Interviewer: The target is the bacterial phosphocarrier protein HPr: MVSRIIEITNKSGLHVRPAARLSKAAEHCSSKVEIVYEGTVINAKSLLNIVSKAIAKGTEVELRCTGTNEEEDLEYMAEAFQNLE

The starting nanobody, numbered sequentially along its chain, is: QVQLQESGGGLVQAGGSLRLSCKASGIGSSDLDVTWYRQAPGKERELVALIMDDGYAETVDSVKGRFTISRDNVQNTVYLEMNNLKPEDTAVYYCNAQLDYDTPMYWGQGTQVTVSS

Predicted complex (target, then binder):
Amino acid sequence: MVSRIIEITNKSGLHVRPAARLSKAAEHCSSKVEIVYEGTVINAKSLLNIVSKAIAKGTEVELRCTGTNEEEDLEYMAEAFQNLE
Amino acid sequence: QVQLQESGGGLVQAGGSLRLSCKASGIGSSDLDVTWYRQAPGKERELVALIMDDGYAETVDSVKGRFTISRDNVQNTVYLEMNNLKPEDTAVYYCNAQLDYDTPMYWGQGTQVTVSS
């Protein structure tokens, strides 16, 4: 398992469209991809789980990747967080 | 500005069906991503289903196979078709929408669904 702290910087936070971009990116990963927010573990491959937490701009979350390609997937997902909107 | 109006709620027996409508009006109302939430007495509002402007739709596991979300772009209306209703589905149902550039979400006033056993 590898992880990185990510600050949510896009204007809209993790609303439906940014969350859809994240979940689609996570679906391309072979790793288990999780977002940790205030002690809650969110399955990043689930659009509904991401949207349900209403995570706002300026929030820090932990991005976790677990699997054979976890380091590559972590970089891929971190880049996806930078390209929301 | 987008305005949302829910309708279609009511009292129904367990096992019955209802179709909720969320009619959107105003600038940009045909390009909205729409979510349905529900709130039972004494509980937090919870997500039920979503549909994106391109027609992609999902429902939460607790209603999967019983609820279907769809949209009619001619009428600017999103539907939540609820089948095999259970008493635990009793709640006020709200539709919610958000534009790409707008941080605040738009909410309807809610429609009551009551499922009797």

Designer: All structures and outcomes here are computed predictions about the interface, not measurements.

Interviewer: The first step is Q to G at position 98, in the binder's CDR3 loop. What happens?

Designer: Predicted binding is greatly improved, and the edit is kept. The glutamine hydrogen-bonds to and rests against target H15, which glycine only grazes. Elsewhere, binder Y37 gains a hydrogen bond to the backbone of target V51, binder E44 a salt bridge with target K53, and binder L50 contact with target V16. Removing the side chain may let the nanobody settle closer.

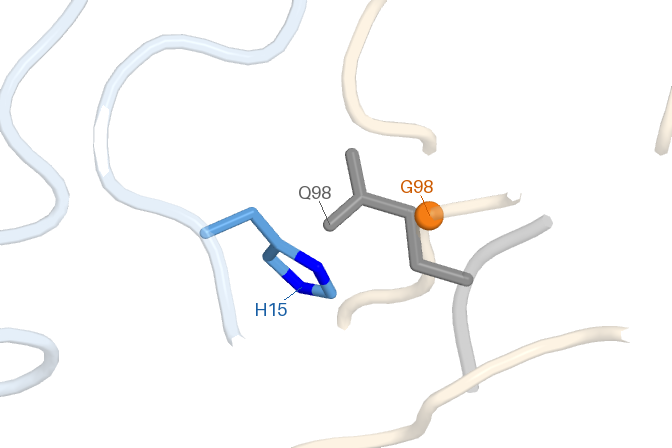
Q to G at position 98 beside target H15, with the old side chain gray, the new one orange and the target's residues blue. Dashes in these pictures mark polar contacts in a single prediction; a bond that most other predictions lack is treated as absent in the text.

Interviewer: What about D to P at position 33, in CDR1, with Y to R at position 101, in CDR3?

Designer: The pair is expected to hurt badly and is dropped. Proline cannot keep the aspartate's salt bridge with target R17. Binder Y101 lies against target R17, P18, R21, L84 and E85 and hydrogen-bonds through backbone atoms with target N10, K11 and S12. Arginine loses these interactions, and the pose shifts.

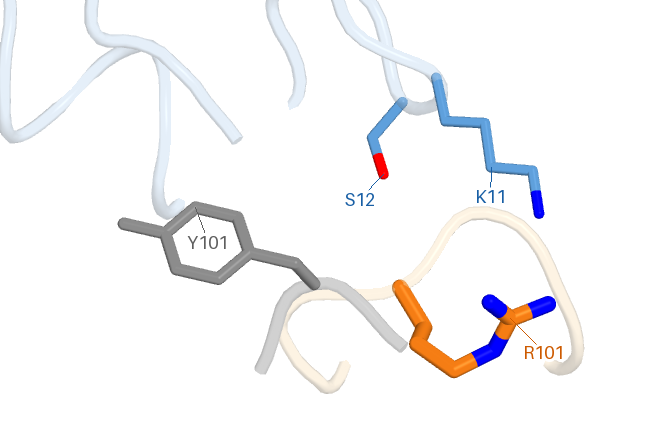
Y to R at position 101 near target K11 and S12, with the old binder laid onto the new pose.

Interviewer: And D to H at position 31, in CDR1, with D to N at position 102, in CDR3?

Designer: Predicted binding is improved, so both carry forward. The contacts don't explain it: position 31 loses a backbone hydrogen bond to target R17, while position 102 still skims target K11 and now also E85.

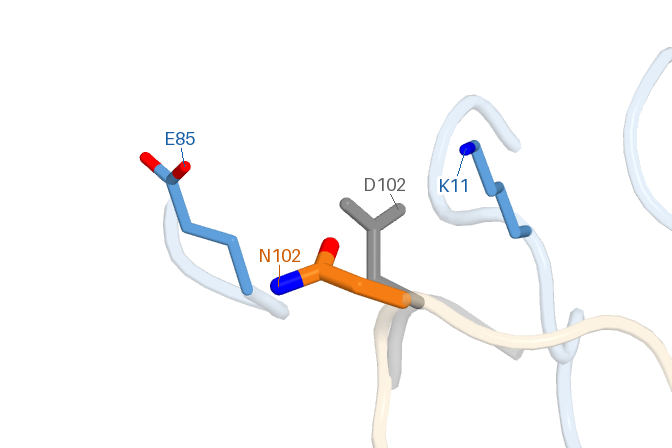
D to N at position 102, with target K11 and E85.

Interviewer: Next come V to P at position 34, E to S at 58, D to V at 100 and N to Q at 102, spanning all three loops.

Designer: Predicted binding is sharply reduced, and none is kept. Binder D100's backbone hydrogen bond to target S12 disappears, as does binder Y101's backbone pairing with target K11 and S12. CDR3 seems to loosen, though no single edit can be blamed.

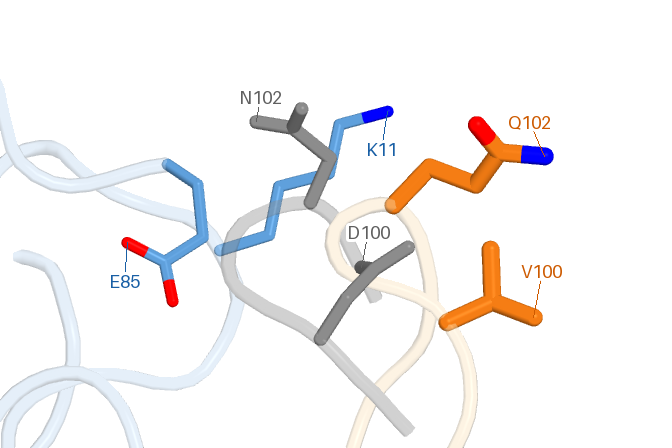
N to Q at position 102 and D to V at 100, with target K11 and E85.

Interviewer: How does M to P at position 105, in CDR3, fare?

Designer: Predicted binding is essentially unchanged, so methionine stays. Proline still meets target S12 and H15 but gives up G13 and A54. New packing, including binder P104 against target K11, may offset that and binder T103's lost backbone bond to target S12.

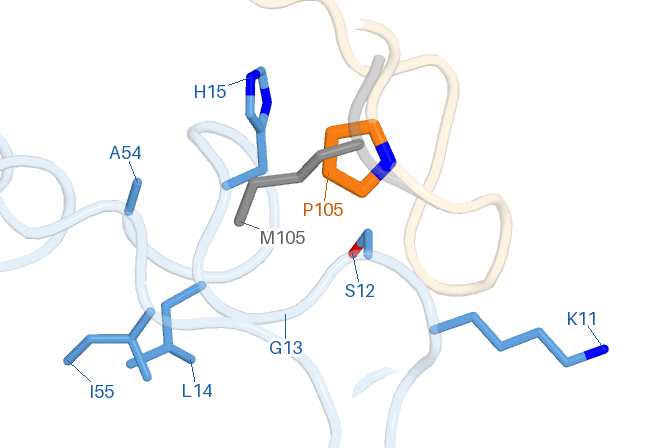
M to P at position 105, with target S12, G13, H15 and A54.

Interviewer: Suppose that edit comes with D to Y at position 53 and E to D at 58, both in CDR2, and D to G at 100.

Designer: Together they are expected to help, and all four join the best design so far. Binder Y53 lies against target R17 in place of a salt bridge, and binder D58 still reaches target L48. Position 100 loses its bond to target S12, but target H15 gains a backbone hydrogen bond from binder D33 and packing from binder T35. The gain may come from CDR1 seating better.

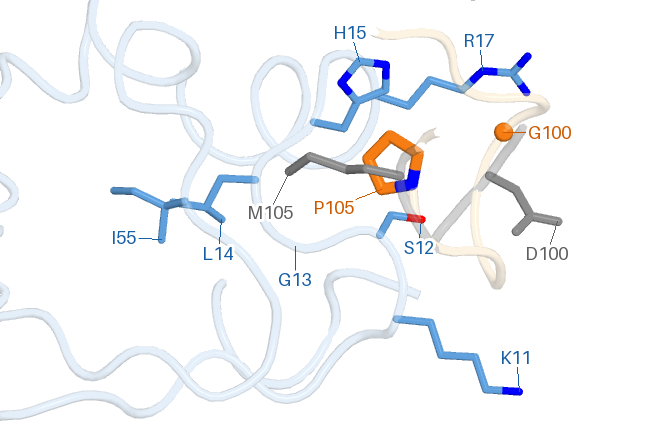
M to P at position 105 and D to G at 100, with target S12, H15 and R17.

Interviewer: What of N to G at position 96 and N to L at 102, both in CDR3?

Designer: Predicted binding is greatly reduced, and both are discarded. Beforehand, binder N96 rests against target H15, while binder N102 sits at the rim. The variant cannot be placed reliably, so it offers no contacts to interpret.

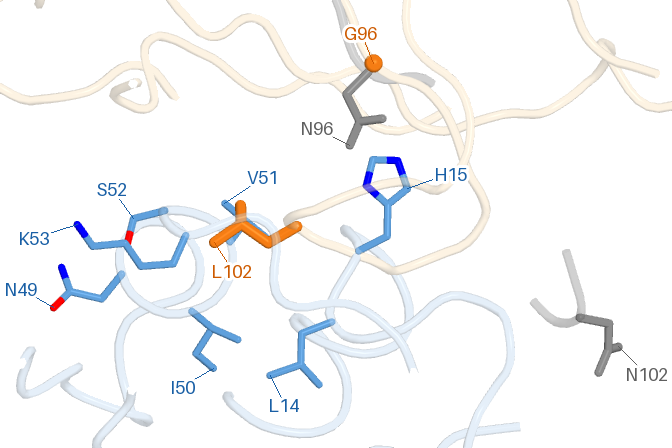
N to L at position 102 and N to G at 96, laid onto the earlier pose, with target H15, V51 and S52.

Interviewer: Now D to Y at position 58, T to V at 59, T to Q at 103 and P to S at 105?

Designer: That set is expected to hurt and is left behind. Binder Q103 gains backbone pairing with target S12, but serine loses proline's packing there. Binder D33's hydrogen bond to target H15 also goes, along with binder T35's contacts with target H15 and V51, perhaps outweighing the gains.

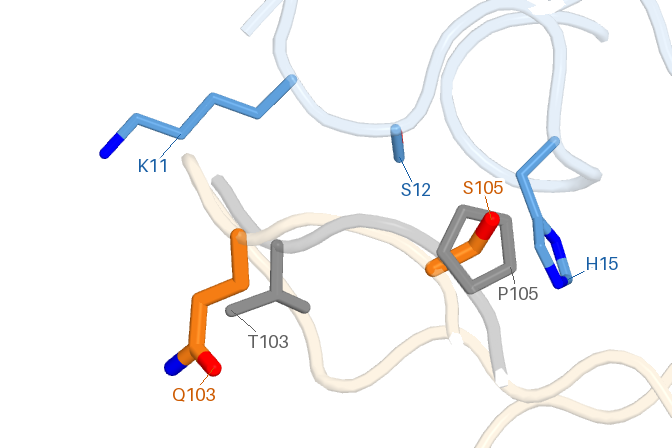
P to S at position 105 and T to Q at 103, with target K11, S12 and H15.

Interviewer: What does T to S at position 35, in CDR1, do?

Designer: It leaves predicted binding about level, and threonine stays. Without the methyl group, serine only brushes target H15 and V51. Binder L50 picks up target V16 and V51, which may compensate.

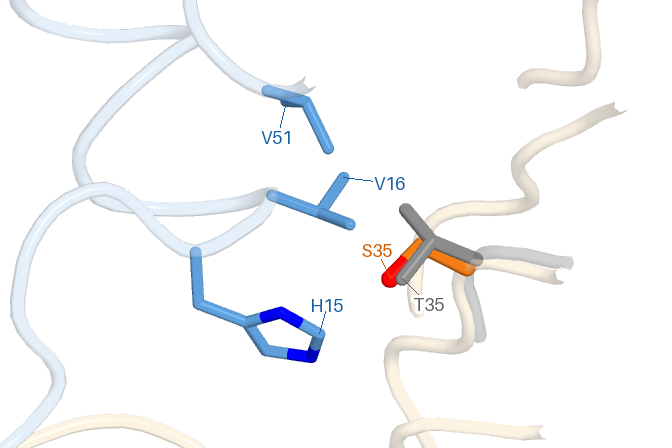
T to S at position 35, with target H15, V16 and V51.

Interviewer: Then Y to F at position 53, T to G at 59, L to I at 99 and P to R at 105?

Designer: Predicted binding is much reduced, so none survives. Binder F53 still meets target R17, and binder I99 adds a backbone bond to it. However, position 105 stops packing against target S12, and binder D33 and T35 lose their hold on target H15. A long, charged arginine may fit poorly here, but its effect isn't isolated.

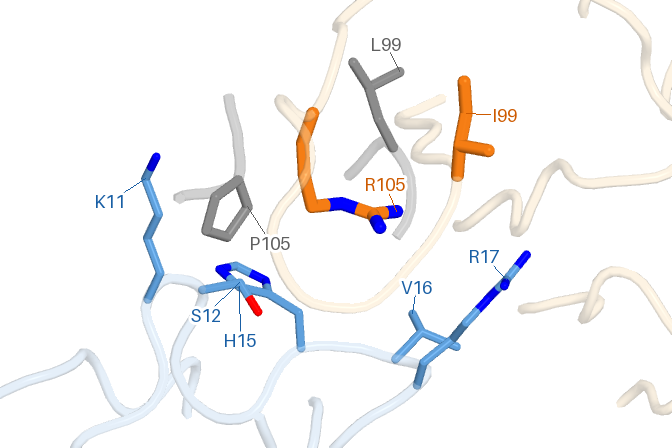
P to R at position 105 and L to I at 99, with target S12, H15 and R17.

Interviewer: How about D to M at position 33, L to W at 50, Y to W at 53 and N to K at 102?

Designer: They are expected to hurt severely and are dropped. No dependable pose emerges. Methionine removes the charge facing target R17, and tryptophan may crowd the spot where binder L50 meets target L47 and L48.

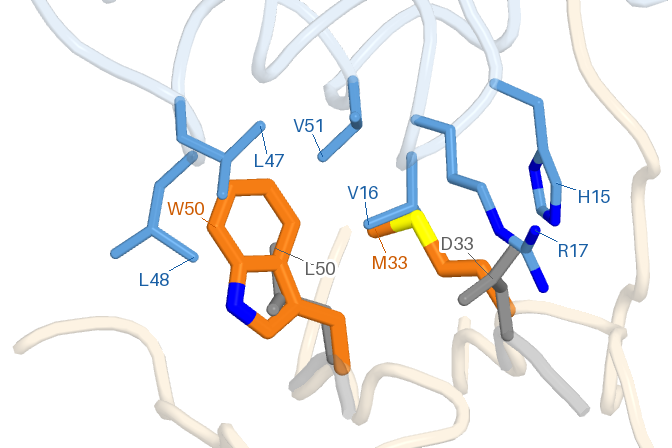
D to M at position 33 and L to W at 50, laid onto the earlier pose, with target R17, L47 and L48.

Interviewer: And N to D at position 96, alone?

Designer: Predicted binding is reduced, so asparagine stays. Aspartate adds a hydrogen bond to target H15, yet binder D33's bond and binder T35's packing to that histidine vanish. Gaining a bond can apparently cost more among its neighbours.

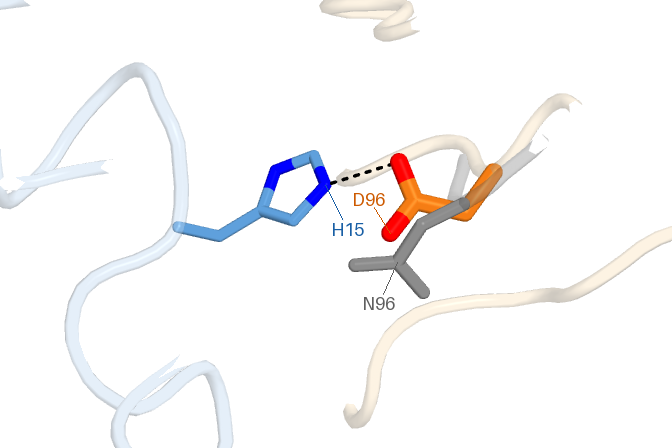
N to D at position 96, with target H15.

Interviewer: What about D to N at position 58?

Designer: Predicted binding is effectively unchanged, and the edit isn't adopted. Both side chains rest against target L48, which suggests that charge matters little beside this leucine.

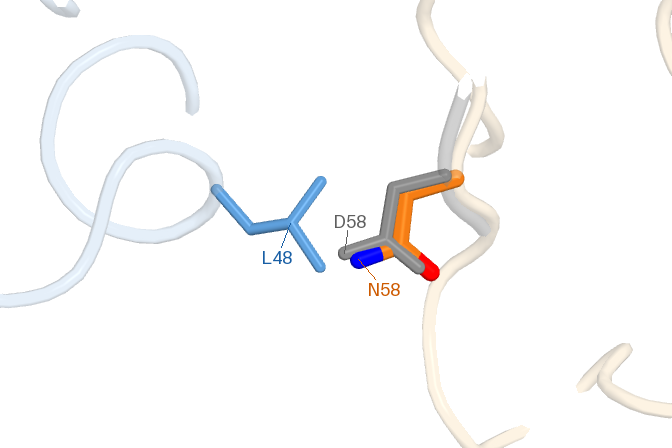
D to N at position 58, with target L48.

Interviewer: And Y to F at position 53, by itself?

Designer: Predicted binding holds steady, and tyrosine remains. Either ring lies against target R17, so the hydroxyl looks dispensable, although binder T35 slips off target H15.

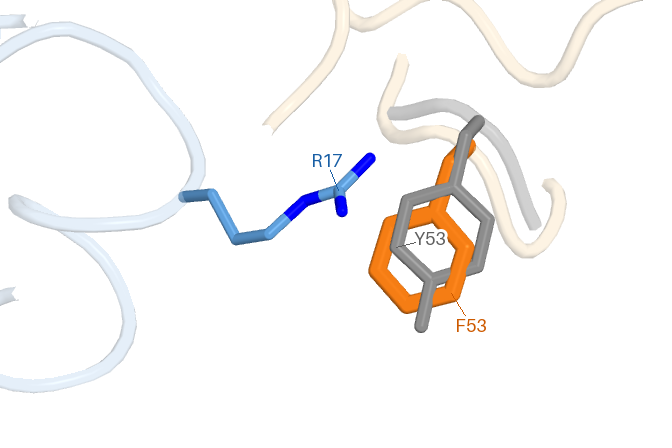
Y to F at position 53, with target R17.

Interviewer: The next step has D to W at position 33, G to L at 98, L to F at 99 and P to M at 105.

Designer: Predicted binding is strongly reduced, and all are rejected. Binder L98 and M105 both contact target S12 and H15. Binder W33 covers target V16 and R17 but loses the salt bridge and the bond to target H15. Added nonpolar contact seems a poor substitute.

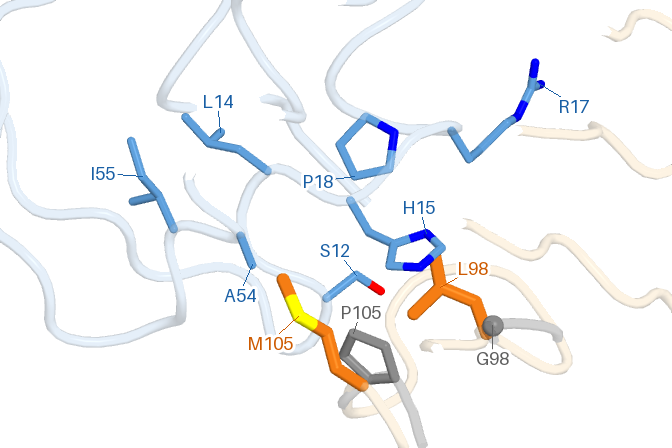
P to M at position 105 and G to L at 98, with target S12, H15 and R17.

Interviewer: What follows from Y to L at position 56, G to Y at 98, Y to F at 101 and N to R at 102?

Designer: These are expected to hurt and aren't kept. Binder L56 still meets target L47, and binder R102 gains a salt bridge with target E85. But position 98 loses its backbone bond to target H15, and binder F101 leaves target R17 and P18. Bulk at 98 may displace the loop.

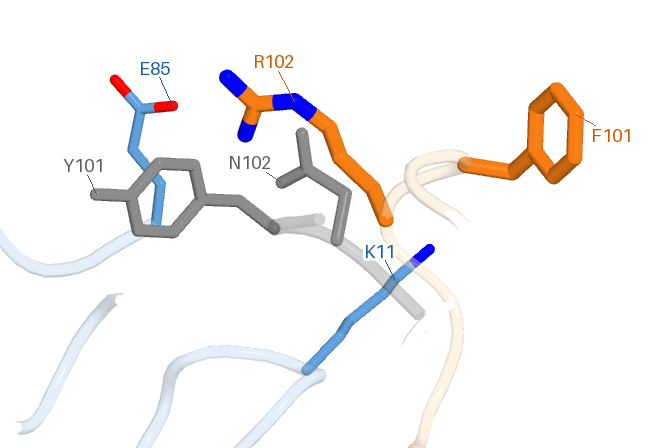
Y to F at position 101 and N to R at 102 near target K11 and E85, with the old binder laid onto the new pose.

Interviewer: What about D to W at position 33 on its own?

Designer: Predicted binding is greatly reduced, so aspartate stays. The variant has no trustworthy pose, and here one edit is responsible. A bulky, neutral ring presumably cannot replace a small acid paired with target R17.

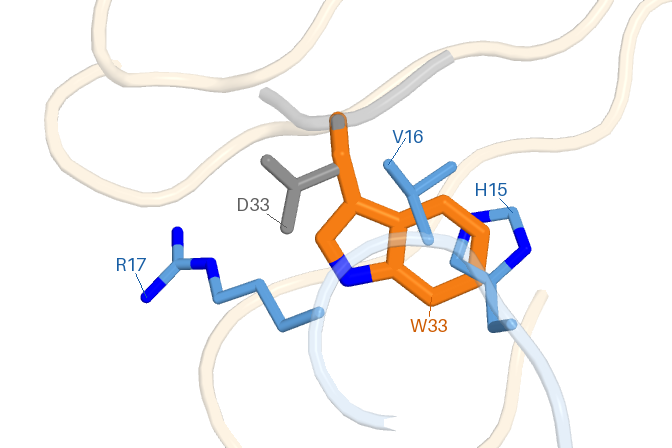
D to W at position 33, laid onto the earlier pose, with target H15, V16 and R17.

Interviewer: And H to Q at position 31 with D to Y at 33?

Designer: This pair is also expected to hurt greatly and is dropped. The placement is again uncertain. Binder H31 only grazes target R17, so losing the aspartate is the likelier cause.

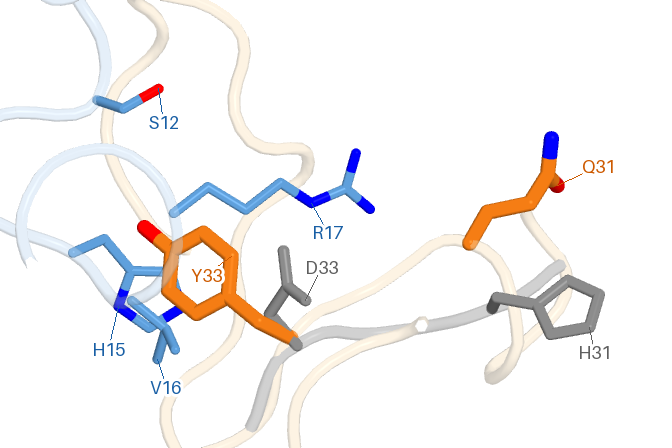
D to Y at position 33 and H to Q at 31, laid onto the earlier pose, with target H15, V16 and R17.

Interviewer: What about Y to E at position 53, N to H at 96, Y to W at 101 and P to Q at 104?

Designer: Predicted binding is roughly unchanged, so the best design so far stands. Binder E53 trades packing for a salt bridge with target R17, binder H96 stays against target H15, and binder W101 covers target R17 and R21 instead of R17 and P18. These replacements seem to fill similar roles.

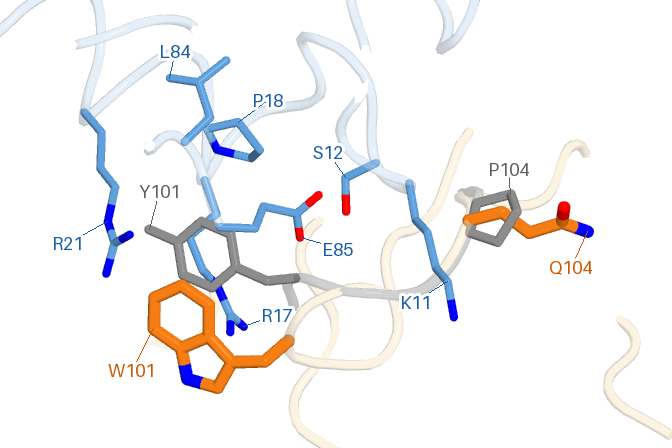
Y to W at position 101 and P to Q at 104, with target K11, R17, P18 and R21.

Interviewer: Which design is best overall?

Designer: The one from the sixth step, carrying H31, Y53, D58, G98, G100, N102 and P105. Its predicted binding is greatly improved over the start, and its interface is modelled with confidence: QVQLQESGGGLVQAGGSLRLSCKASGIGSSHLDVTWYRQAPGKERELVALIMYDGYADTVDSVKGRFTISRDNVQNTVYLEMNNLKPEDTAVYYCNAGLGYNTPPYWGQGTQVTVSS

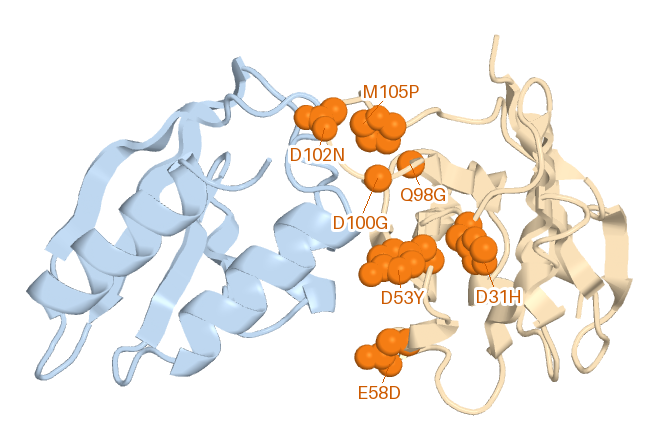
The final complex, with the target pale blue, the binder pale orange and side chains that differ from the start as orange spheres.

Interviewer: So what does HPr want from a binder?

Designer: Around target H15 and R17, the predictions favor aspartate at binder position 33 for the salt bridge and glycine at 98, probably for close approach. Binder T35, N96 and P105 surround the histidine, and an aromatic residue at 101 lies against the arginine. Position 53 appears to accept a ring or an acid.

The favored design also covers target L47, L48 and V51 with the nonpolar surfaces of binder L47, L50 and Y56, and target V16 and A20 with binder M52. In the binder's framework, Y37 supplies a hydrogen bond to target V51, and E44 a charge opposite target K53.

The predictions argue against replacing binder D33 with proline or a large neutral residue, against aspartate at 96 and, less cleanly, against bulk at 98 or edits that pull CDR3 off the target.